Client: How does a small helical binder grip a surface where exposed nonpolar side chains lie among charged ones? The site is on the 8-oxo-dGTP pyrophosphatase MutT, a NUDIX enzyme from Pseudochelatococcus, and the minibinder has 68 residues.

Target sequence: MEKKKSGYRRQFGALPLRMDDDGRMQVMMITSRETRRWIVPKGWPIKGLSGSQTAAREAREEAGVIGVTGKNPVGAYLYDKRLKDGGSTRCYVELYPLWVMDSAPEWLEASQREIEWLPVDRAAERAGDASLGHLLRAVSDRGLPRSSHKLYRKAQKARR

Starting binder: SEREEMVAYLKAAIRGLLQDGHEVDEELLMEYANAYRRAYEAPFTPDELRRTARRVLREVKEELAREQ

Co-folded model of the target and the binder:
Amino acid sequence: MEKKKSGYRRQFGALPLRMDDDGRMQVMMITSRETRRWIVPKGWPIKGLSGSQTAAREAREEAGVIGVTGKNPVGAYLYDKRLKDGGSTRCYVELYPLWVMDSAPEWLEASQREIEWLPVDRAAERAGDASLGHLLRAVSDRGLPRSSHKLYRKAQKARR
Amino acid sequence: SEREEMVAYLKAAIRGLLQDGHEVDEELLMEYANAYRRAYEAPFTPDELRRTARRVLREVKEELAREQ
């Protein structure tokens, strides 16, 4: 069991991305299962998987999307997670870009979550946590990191 | 500039964290700064990151005090 020293626990999540026909970047948002807040796919570290690999698996399981996932994050956010015992813990979520290539017809959590594609600026307004909203606003204003732009080009080629 | 972009990112991060009711200290902000450095492959040394985090935290607290 790995111990945390800072009073928050680490998670990894995916920022599922696509470009619409007008060249505008969209992000997929999903609802949390219990509070129905608009968030992105995320979860605890998985033994033997990197952060980006964990993010990709969470995206598949929670949102039914498969794609090309970057090795570098696009940013991070913090949220309070309710525990089964009624307490809470703070979770620091590193987000990895995932350019969506395909959608599964069925996935593990399909009946438990709503899914919506939104322009990034609208996703920022919709986010259930202000720190996620500010991350999305930064992406909308600045664009994605250079490494994510290279990833987009790879995903475009892979569609052939 | 790269420094101006990081300062804007960190200030937005602090405001979001405070709006969500989180305490923000230098160490948490260093996590955000390191995440930014990794994401954008920004060429900042650890000392530069810490100085920037300290400056940003002070500036946002002052800005919020004026908004009250």
């Amino acid at each position: 069991m790995e111990k945390k020293k800072s009073g928050y626990r680490r998670q990894f999540g995916a920022l599922p991305l696509r470009m619409d026909d007008d060249g505008r970047m969209q992000v997929m948002m999903i609802t949390s299962r219990e509070t129905r807040r608009w968030i992105v796919p995320k979860g605890w570290p998985i033994k033997g998987l990197s952060g980006s690999q964990t993010a990709a698996r969470e995206a598949r399981e929670e949102a039914g999307v498969i794609g090309v996932t970057g090795k570098n994050p696009v940013g991070a956010y913090l949220y309070d997670k309710r525990l089964k015992d009624g307490g809470s813990t703070r979770c620091y979520v590193e987000l990895y870009p995932l350019w969506v290539m395909d959608s599964a017809p069925e996935w593990l959590e399909a009946s438990q979550r709503e899914i919506e594609w939104l322009p990034v600026d609208r996703a920022a307004e919709r986010a259930g946590d202000a720190s996620l909203g500010h991350l999305l606003r930064a992406v909308s204003d600045r664009g994605l990191p250079r490494s994510s732009h290279k990833l987009y080009r790879k995903a475009q080629k892979a569609r052939r | 500039s790269e420094r101006e972009e990081m300062v804007a990112y960190l200030k937005a991060a602090i405001r979001g964290l405070l709006q969500d009711g989180h305490e923000v200290d230098e160490e948490l902000l260093m996590e955000y700064a390191n995440a930014y450095r990794r994401a954008y492959e920004a060429p900042f040394t650890p000392d530069e990151l810490r100085r920037t985090a300290r400056r940003v935290l002070r500036e946002v607290k002052e800005e919020l005090a004026r908004e009250q």

Consultant: It has to cover nonpolar surface while leaving polar groups with partners or water. Every structure and binding effect here is a computed estimate, not a measurement.

Client: The first step is L17Q, in helix 1, where the binder's leucine rests against target Leu78. How does it change binding?

Consultant: It is predicted to erode binding, so the starting design remains the current lead. Gln17 has no reliable modelled placement, which leaves the reason uncertain, but a polar amide is probably a poor partner for leucine.

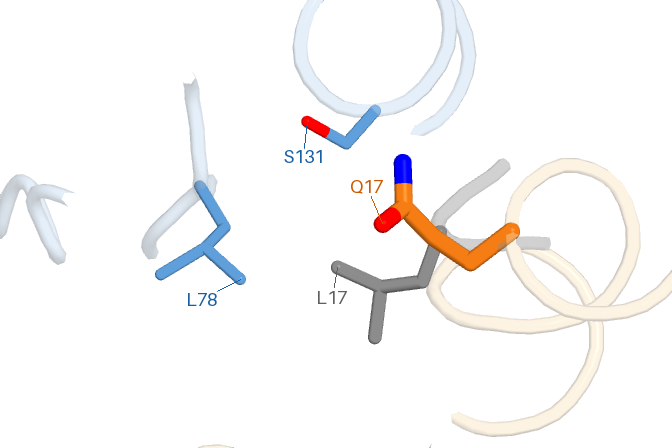
L17Q laid onto the earlier pose near target Leu78 and Ser131, with the old side chain gray, the new one orange and target residues blue. Only one of the repeated predictions is pictured each time, with dashes for its possible hydrogen bonds; only those that persist from model to model count as bonds in the text.

Client: Next is R15S. The binder's Arg15 only grazes target His134. Is this a worse binder than the current lead?

Consultant: No, predicted binding is about the same, and the lead stands. Serine also just brushes His134, so this position seems to contribute little.

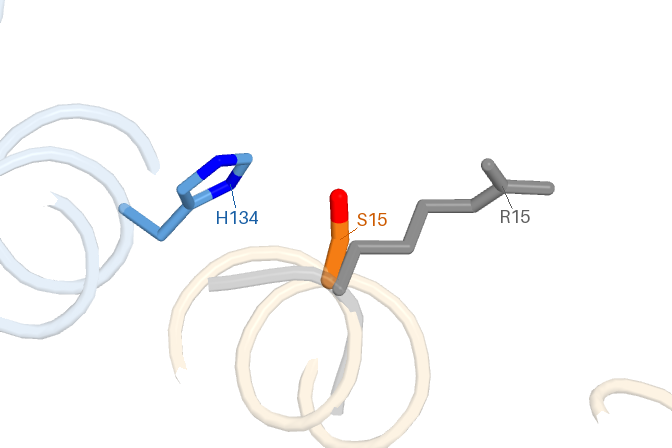
R15S beside target His134.

Client: In helix 2, binder Ala35 lightly touches target Pro73, Ala76 and Tyr92, while binder Arg38 lies against Pro73 and forms a salt bridge with target Glu94. Which way would A35V/R38N move binding?

Consultant: Sharply upward in the prediction, making this the current lead. Val35 packs against target Pro73 and Gly75, while Asn38 has no lasting contact. Valine plausibly fills space that alanine leaves open over the strand, but this step cannot separate the two replacements.

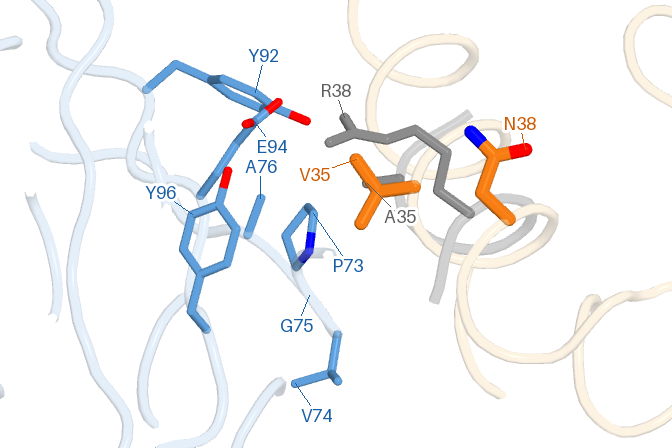
A35V/R38N among target Pro73, Gly75, Ala76, Tyr92 and Glu94.

Client: Binder Tyr40 lies against target Arg142, Leu144 and Pro145, and hydrogen bonds to the backbone of Gly143. Would you keep Y40D or drop it?

Consultant: Drop it; predicted binding suffers. The binder shifts, and Asp40 hydrogen bonds to target Asn72 instead. A short carboxylate probably cannot replace the surface the ring covers.

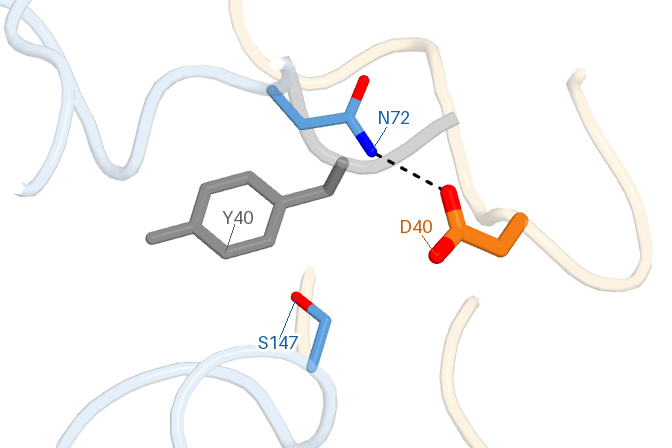
Y40D near target Asn72 and Ser147, with the old binder laid onto the new pose.

Client: Binder Leu28 sits against target Tyr8 and Tyr92. What does L28F do to binding?

Consultant: The model has it weakening, so we keep leucine. Phe28 touches both tyrosines and adds target Leu78, but the binder moves, and its helix 1 loses contacts with target Arg142 and Ala130 while gaining others. The ring may be too bulky, though the contacts alone don't settle that.

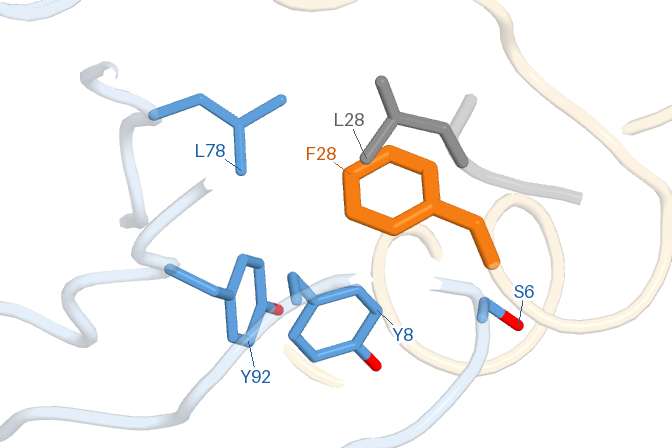
L28F with target Ser6, Tyr8, Leu78 and Tyr92.

Client: Binder Leu17 now touches target Ser131 as well as Leu78. Does L17F bind worse than the current lead?

Consultant: Yes, far worse by prediction, and it is discarded. Phe17 has the same neighbors, but the pose shifts. Taken with the glutamine result, this suggests the spot needs a nonpolar side chain of limited size.

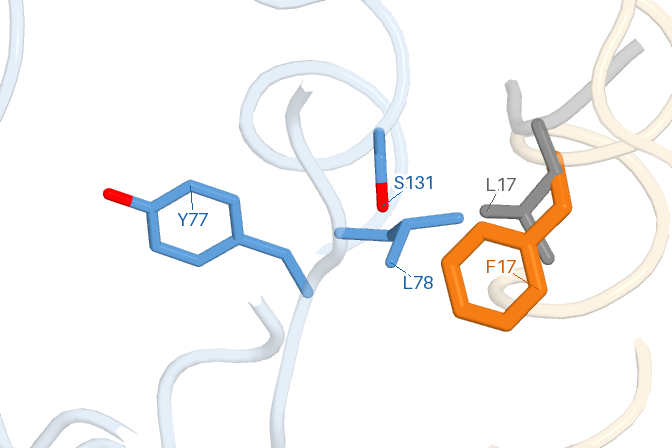
L17F near target Tyr77, Leu78 and Ser131.

Client: Binder Gly16 skims target Ala130, Ser131 and His134. In what direction, if any, would G16Q move binding?

Consultant: Predicted binding stays put, as does the lead. Gln16 lies against His134 and hydrogen bonds to it, while the binder shifts and trades contacts elsewhere. An exposed hydrogen bond may gain little over the bonds to water it displaces.

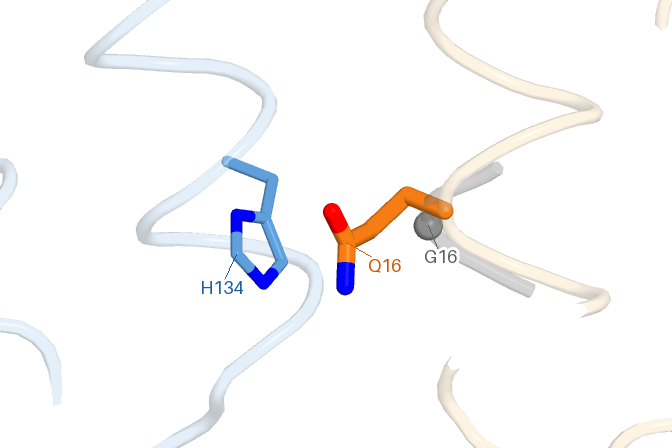
G16Q beside target His134, with the old binder laid onto the new pose.

Client: Binder Asp20 touches target Asp129 and Ala130 and hydrogen bonds to the backbones of Ala130 and Ser131, with its charge close to that of Asp129. Keep or drop D20E?

Consultant: Either way; expected binding hardly changes, so aspartate stays. In a shifted pose, Glu20 retains only the packing against Ala130. Escaping the like charge may offset the lost hydrogen bonds.

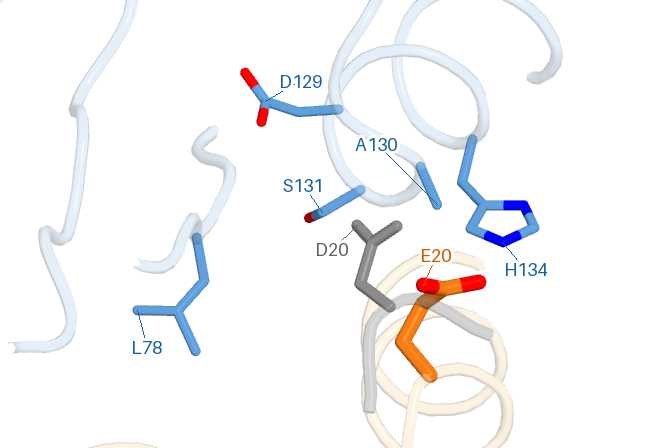
D20E near target Asp129, Ala130, Ser131 and His134.

Client: Binder Glu31 forms a salt bridge with target Arg10, touches Tyr92 with a backbone hydrogen bond, and lies near Glu94. How does E31A affect binding?

Consultant: It boosts predicted binding and joins the current lead. Ala31 still packs against Tyr92, and as the binder resettles, its Asp20 hydrogen bonds to target His134 and its Glu27 meets target Tyr8. Repulsion from Glu94 may have cost more than the salt bridge repaid.

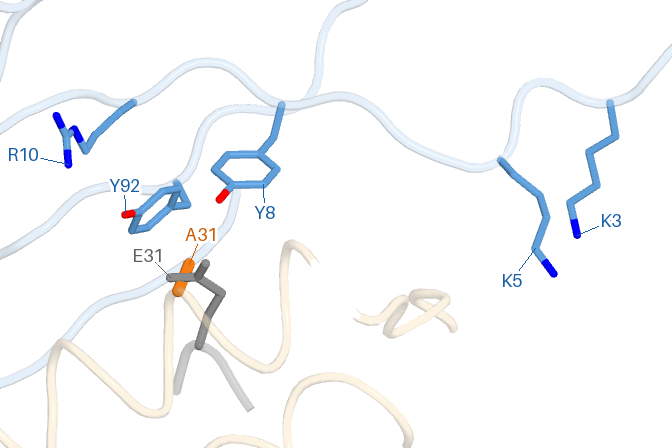
E31A near target Tyr8, Arg10 and Tyr92.

Client: With binder Glu27 resting on target Tyr8, does E27L make a worse binder?

Consultant: No, it is modelled to bind about the same, and we keep glutamate. Leu27 rests on Tyr8 too, so extra hydrophobicity apparently buys little here.

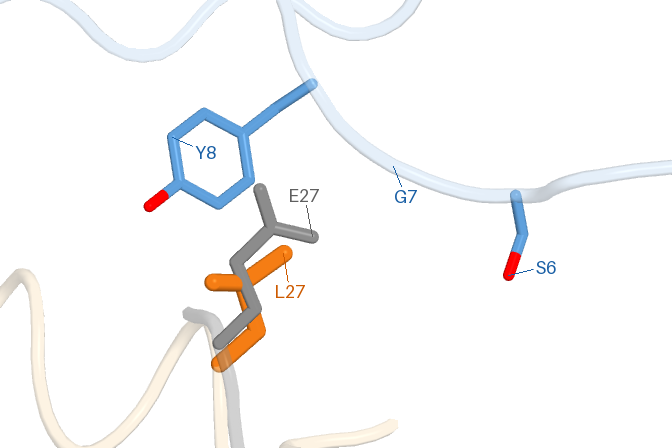
E27L with target Ser6, Gly7 and Tyr8.

Client: Binder Leu17 is against target Leu78 in this pose. Which way would L17I move binding?

Consultant: Neither way, according to the prediction, so the lead is unchanged. Ile17 keeps the Leu78 contact, with some rearrangement nearby. Unlike glutamine and phenylalanine, it matches leucine in both size and greasiness, which likely explains the tolerance.

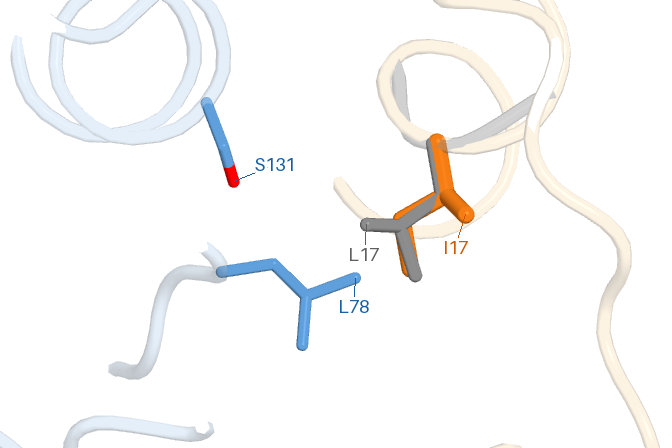
L17I near target Leu78 and Ser131.

Client: Binder Asn38 now touches target Pro73. Would you keep N38R, which restores the starting residue?

Consultant: Keep it; predicted binding improves, and it becomes the current lead. Arg38 stays against Pro73, forms a salt bridge with target Glu94 and hydrogen bonds to target Tyr96. Its length and charge seem to suit those partners. This also suggests that valine drove the earlier A35V/R38N gain, although the background now differs.

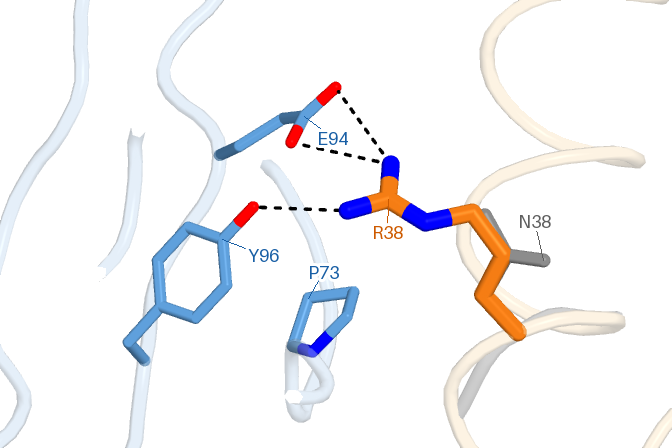
N38R with target Pro73, Glu94 and Tyr96.

Client: Binder Gly16 just brushes target His134, and binder Val35 covers target Pro73, Gly75, Ala76 and Glu94. What does G16Y/V35H do to binding?

Consultant: It erodes predicted binding severely, and neither replacement is kept. Tyr16 packs against His134, His35 has valine's neighbors, and binder Ala39 loses target Val74. I suspect the larger, polar histidine fits poorly over the strand. Position 16 tolerates glutamine, but that does not clear tyrosine.

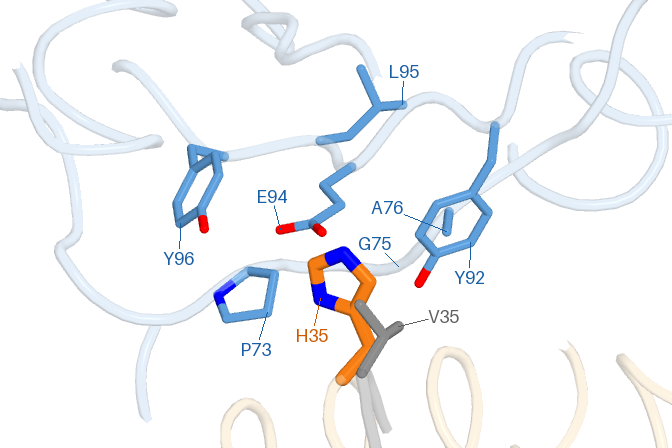
V35H among target Pro73, Gly75, Ala76, Tyr92 and Glu94.

Client: Binder Glu27 still lies on target Tyr8. Is E27D worse than the current lead?

Consultant: No, computed binding is about the same, and the lead holds. The shorter Asp27 hardly reaches Tyr8. As with leucine, little seems to depend on that contact in this pose.

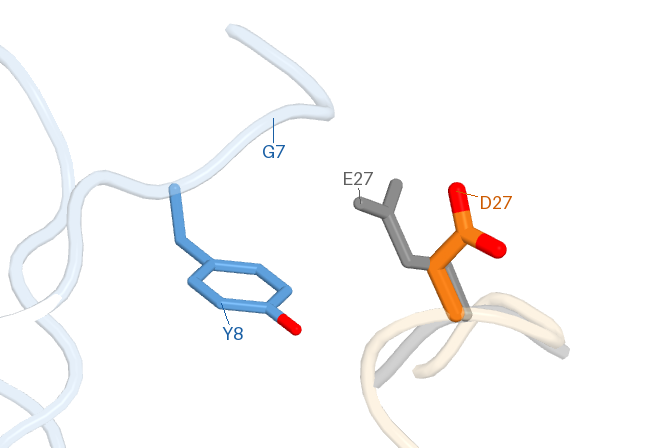
E27D near target Gly7 and Tyr8.

Client: Binder Tyr9, in helix 1, packs against target Ala138 and Arg142 and hydrogen bonds to the backbones of Ala138 and Gly143. In what direction would Y9A move binding?

Consultant: Upward, the model predicts, so it enters the current lead. Ala9 makes no stable contact, but binder Asp25 now hydrogen bonds to target Tyr8, and binder Tyr32 trades target Tyr92 for Tyr77. The local losses don't explain the gain; perhaps removing the ring lets the rest of the binder seat better.

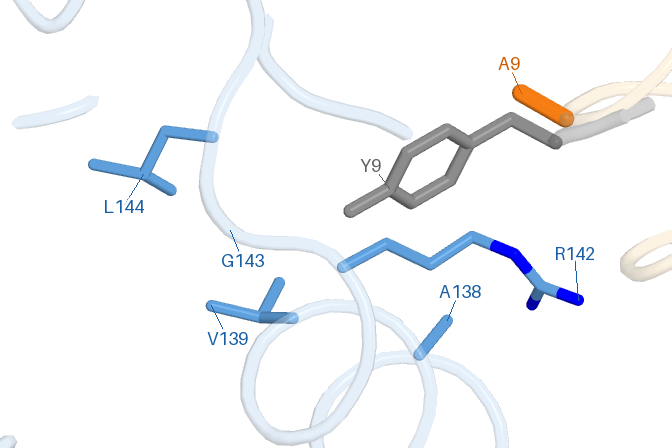
Y9A near target Ala138, Arg142 and Gly143.

Client: Binder Glu27 now touches target Ser6 and Tyr8 and hydrogen bonds to Ser6 and the Gly7 backbone. Binder Ala39 sits against target Pro73 and Val74. Keep or drop E27L/A39E?

Consultant: Drop it; predicted binding suffers badly. Leu27 retains only Tyr8. Glu39 keeps alanine's neighbors, reaches target Pro145 and hydrogen bonds to the target's Gly75 backbone, while binder Tyr36 loses its bond to target Ala76. Putting a charge in that nonpolar spot is probably costly. However, the earlier neutral E27L had no such hydrogen bonds to lose, so either replacement could contribute.

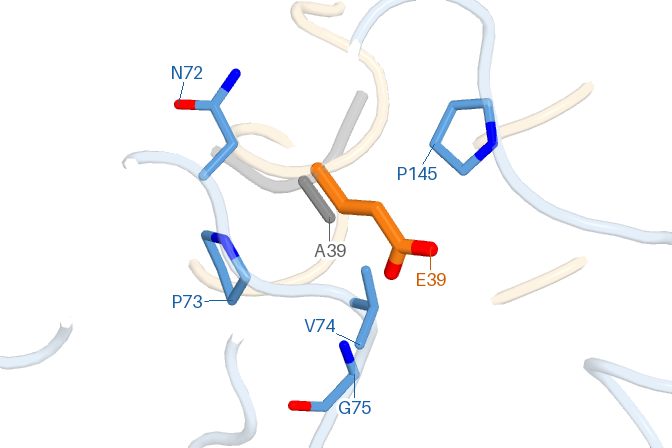
A39E among target Asn72, Pro73, Val74, Gly75 and Pro145.

Client: Which design is best overall?

Consultant: The one carrying Y9A/E31A/A35V, with Arg38 restored. It is predicted to bind far better than the start, with a confidently modelled interface.

Final binder: SEREEMVAALKAAIRGLLQDGHEVDEELLMAYANVYRRAYEAPFTPDELRRTARRVLREVKEELAREQ

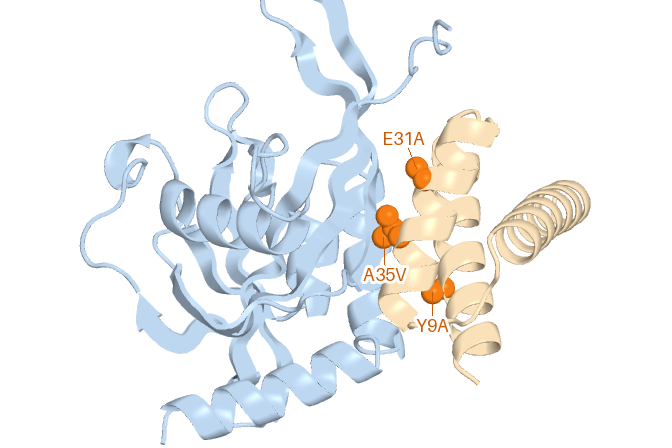
The final complex, with the target pale blue, the binder pale orange and side chains that differ from the start as orange spheres.

Client: So what does this target want from a binder?

Consultant: The predictions favor compact nonpolar side chains along helix 2: Val35 and Ala39 over the target's Pro73 to Ala76 stretch, Ala31 against target Tyr92, and Leu28 against target Tyr8 and Leu78. Binder position 17 suits leucine or isoleucine, also facing Leu78. Arginine at 38 pairs with target Glu94 and Tyr96, and tyrosine at 40 covers target Pro145. Binder Tyr32 and Tyr36 hydrogen bond to the target's strand backbone, though neither is varied here. Position 9 does better with alanine than tyrosine, while 15 and 20 tolerate the replacements tried.

The predictions disfavor phenylalanine at binder positions 17 and 28, glutamine at 17, glutamate at 31 and aspartate at 40. Histidine at 35 and glutamate at 39 are suspect, though each appears only alongside another replacement. Overall, they favor a close fit and compatible charges over simply adding contacts.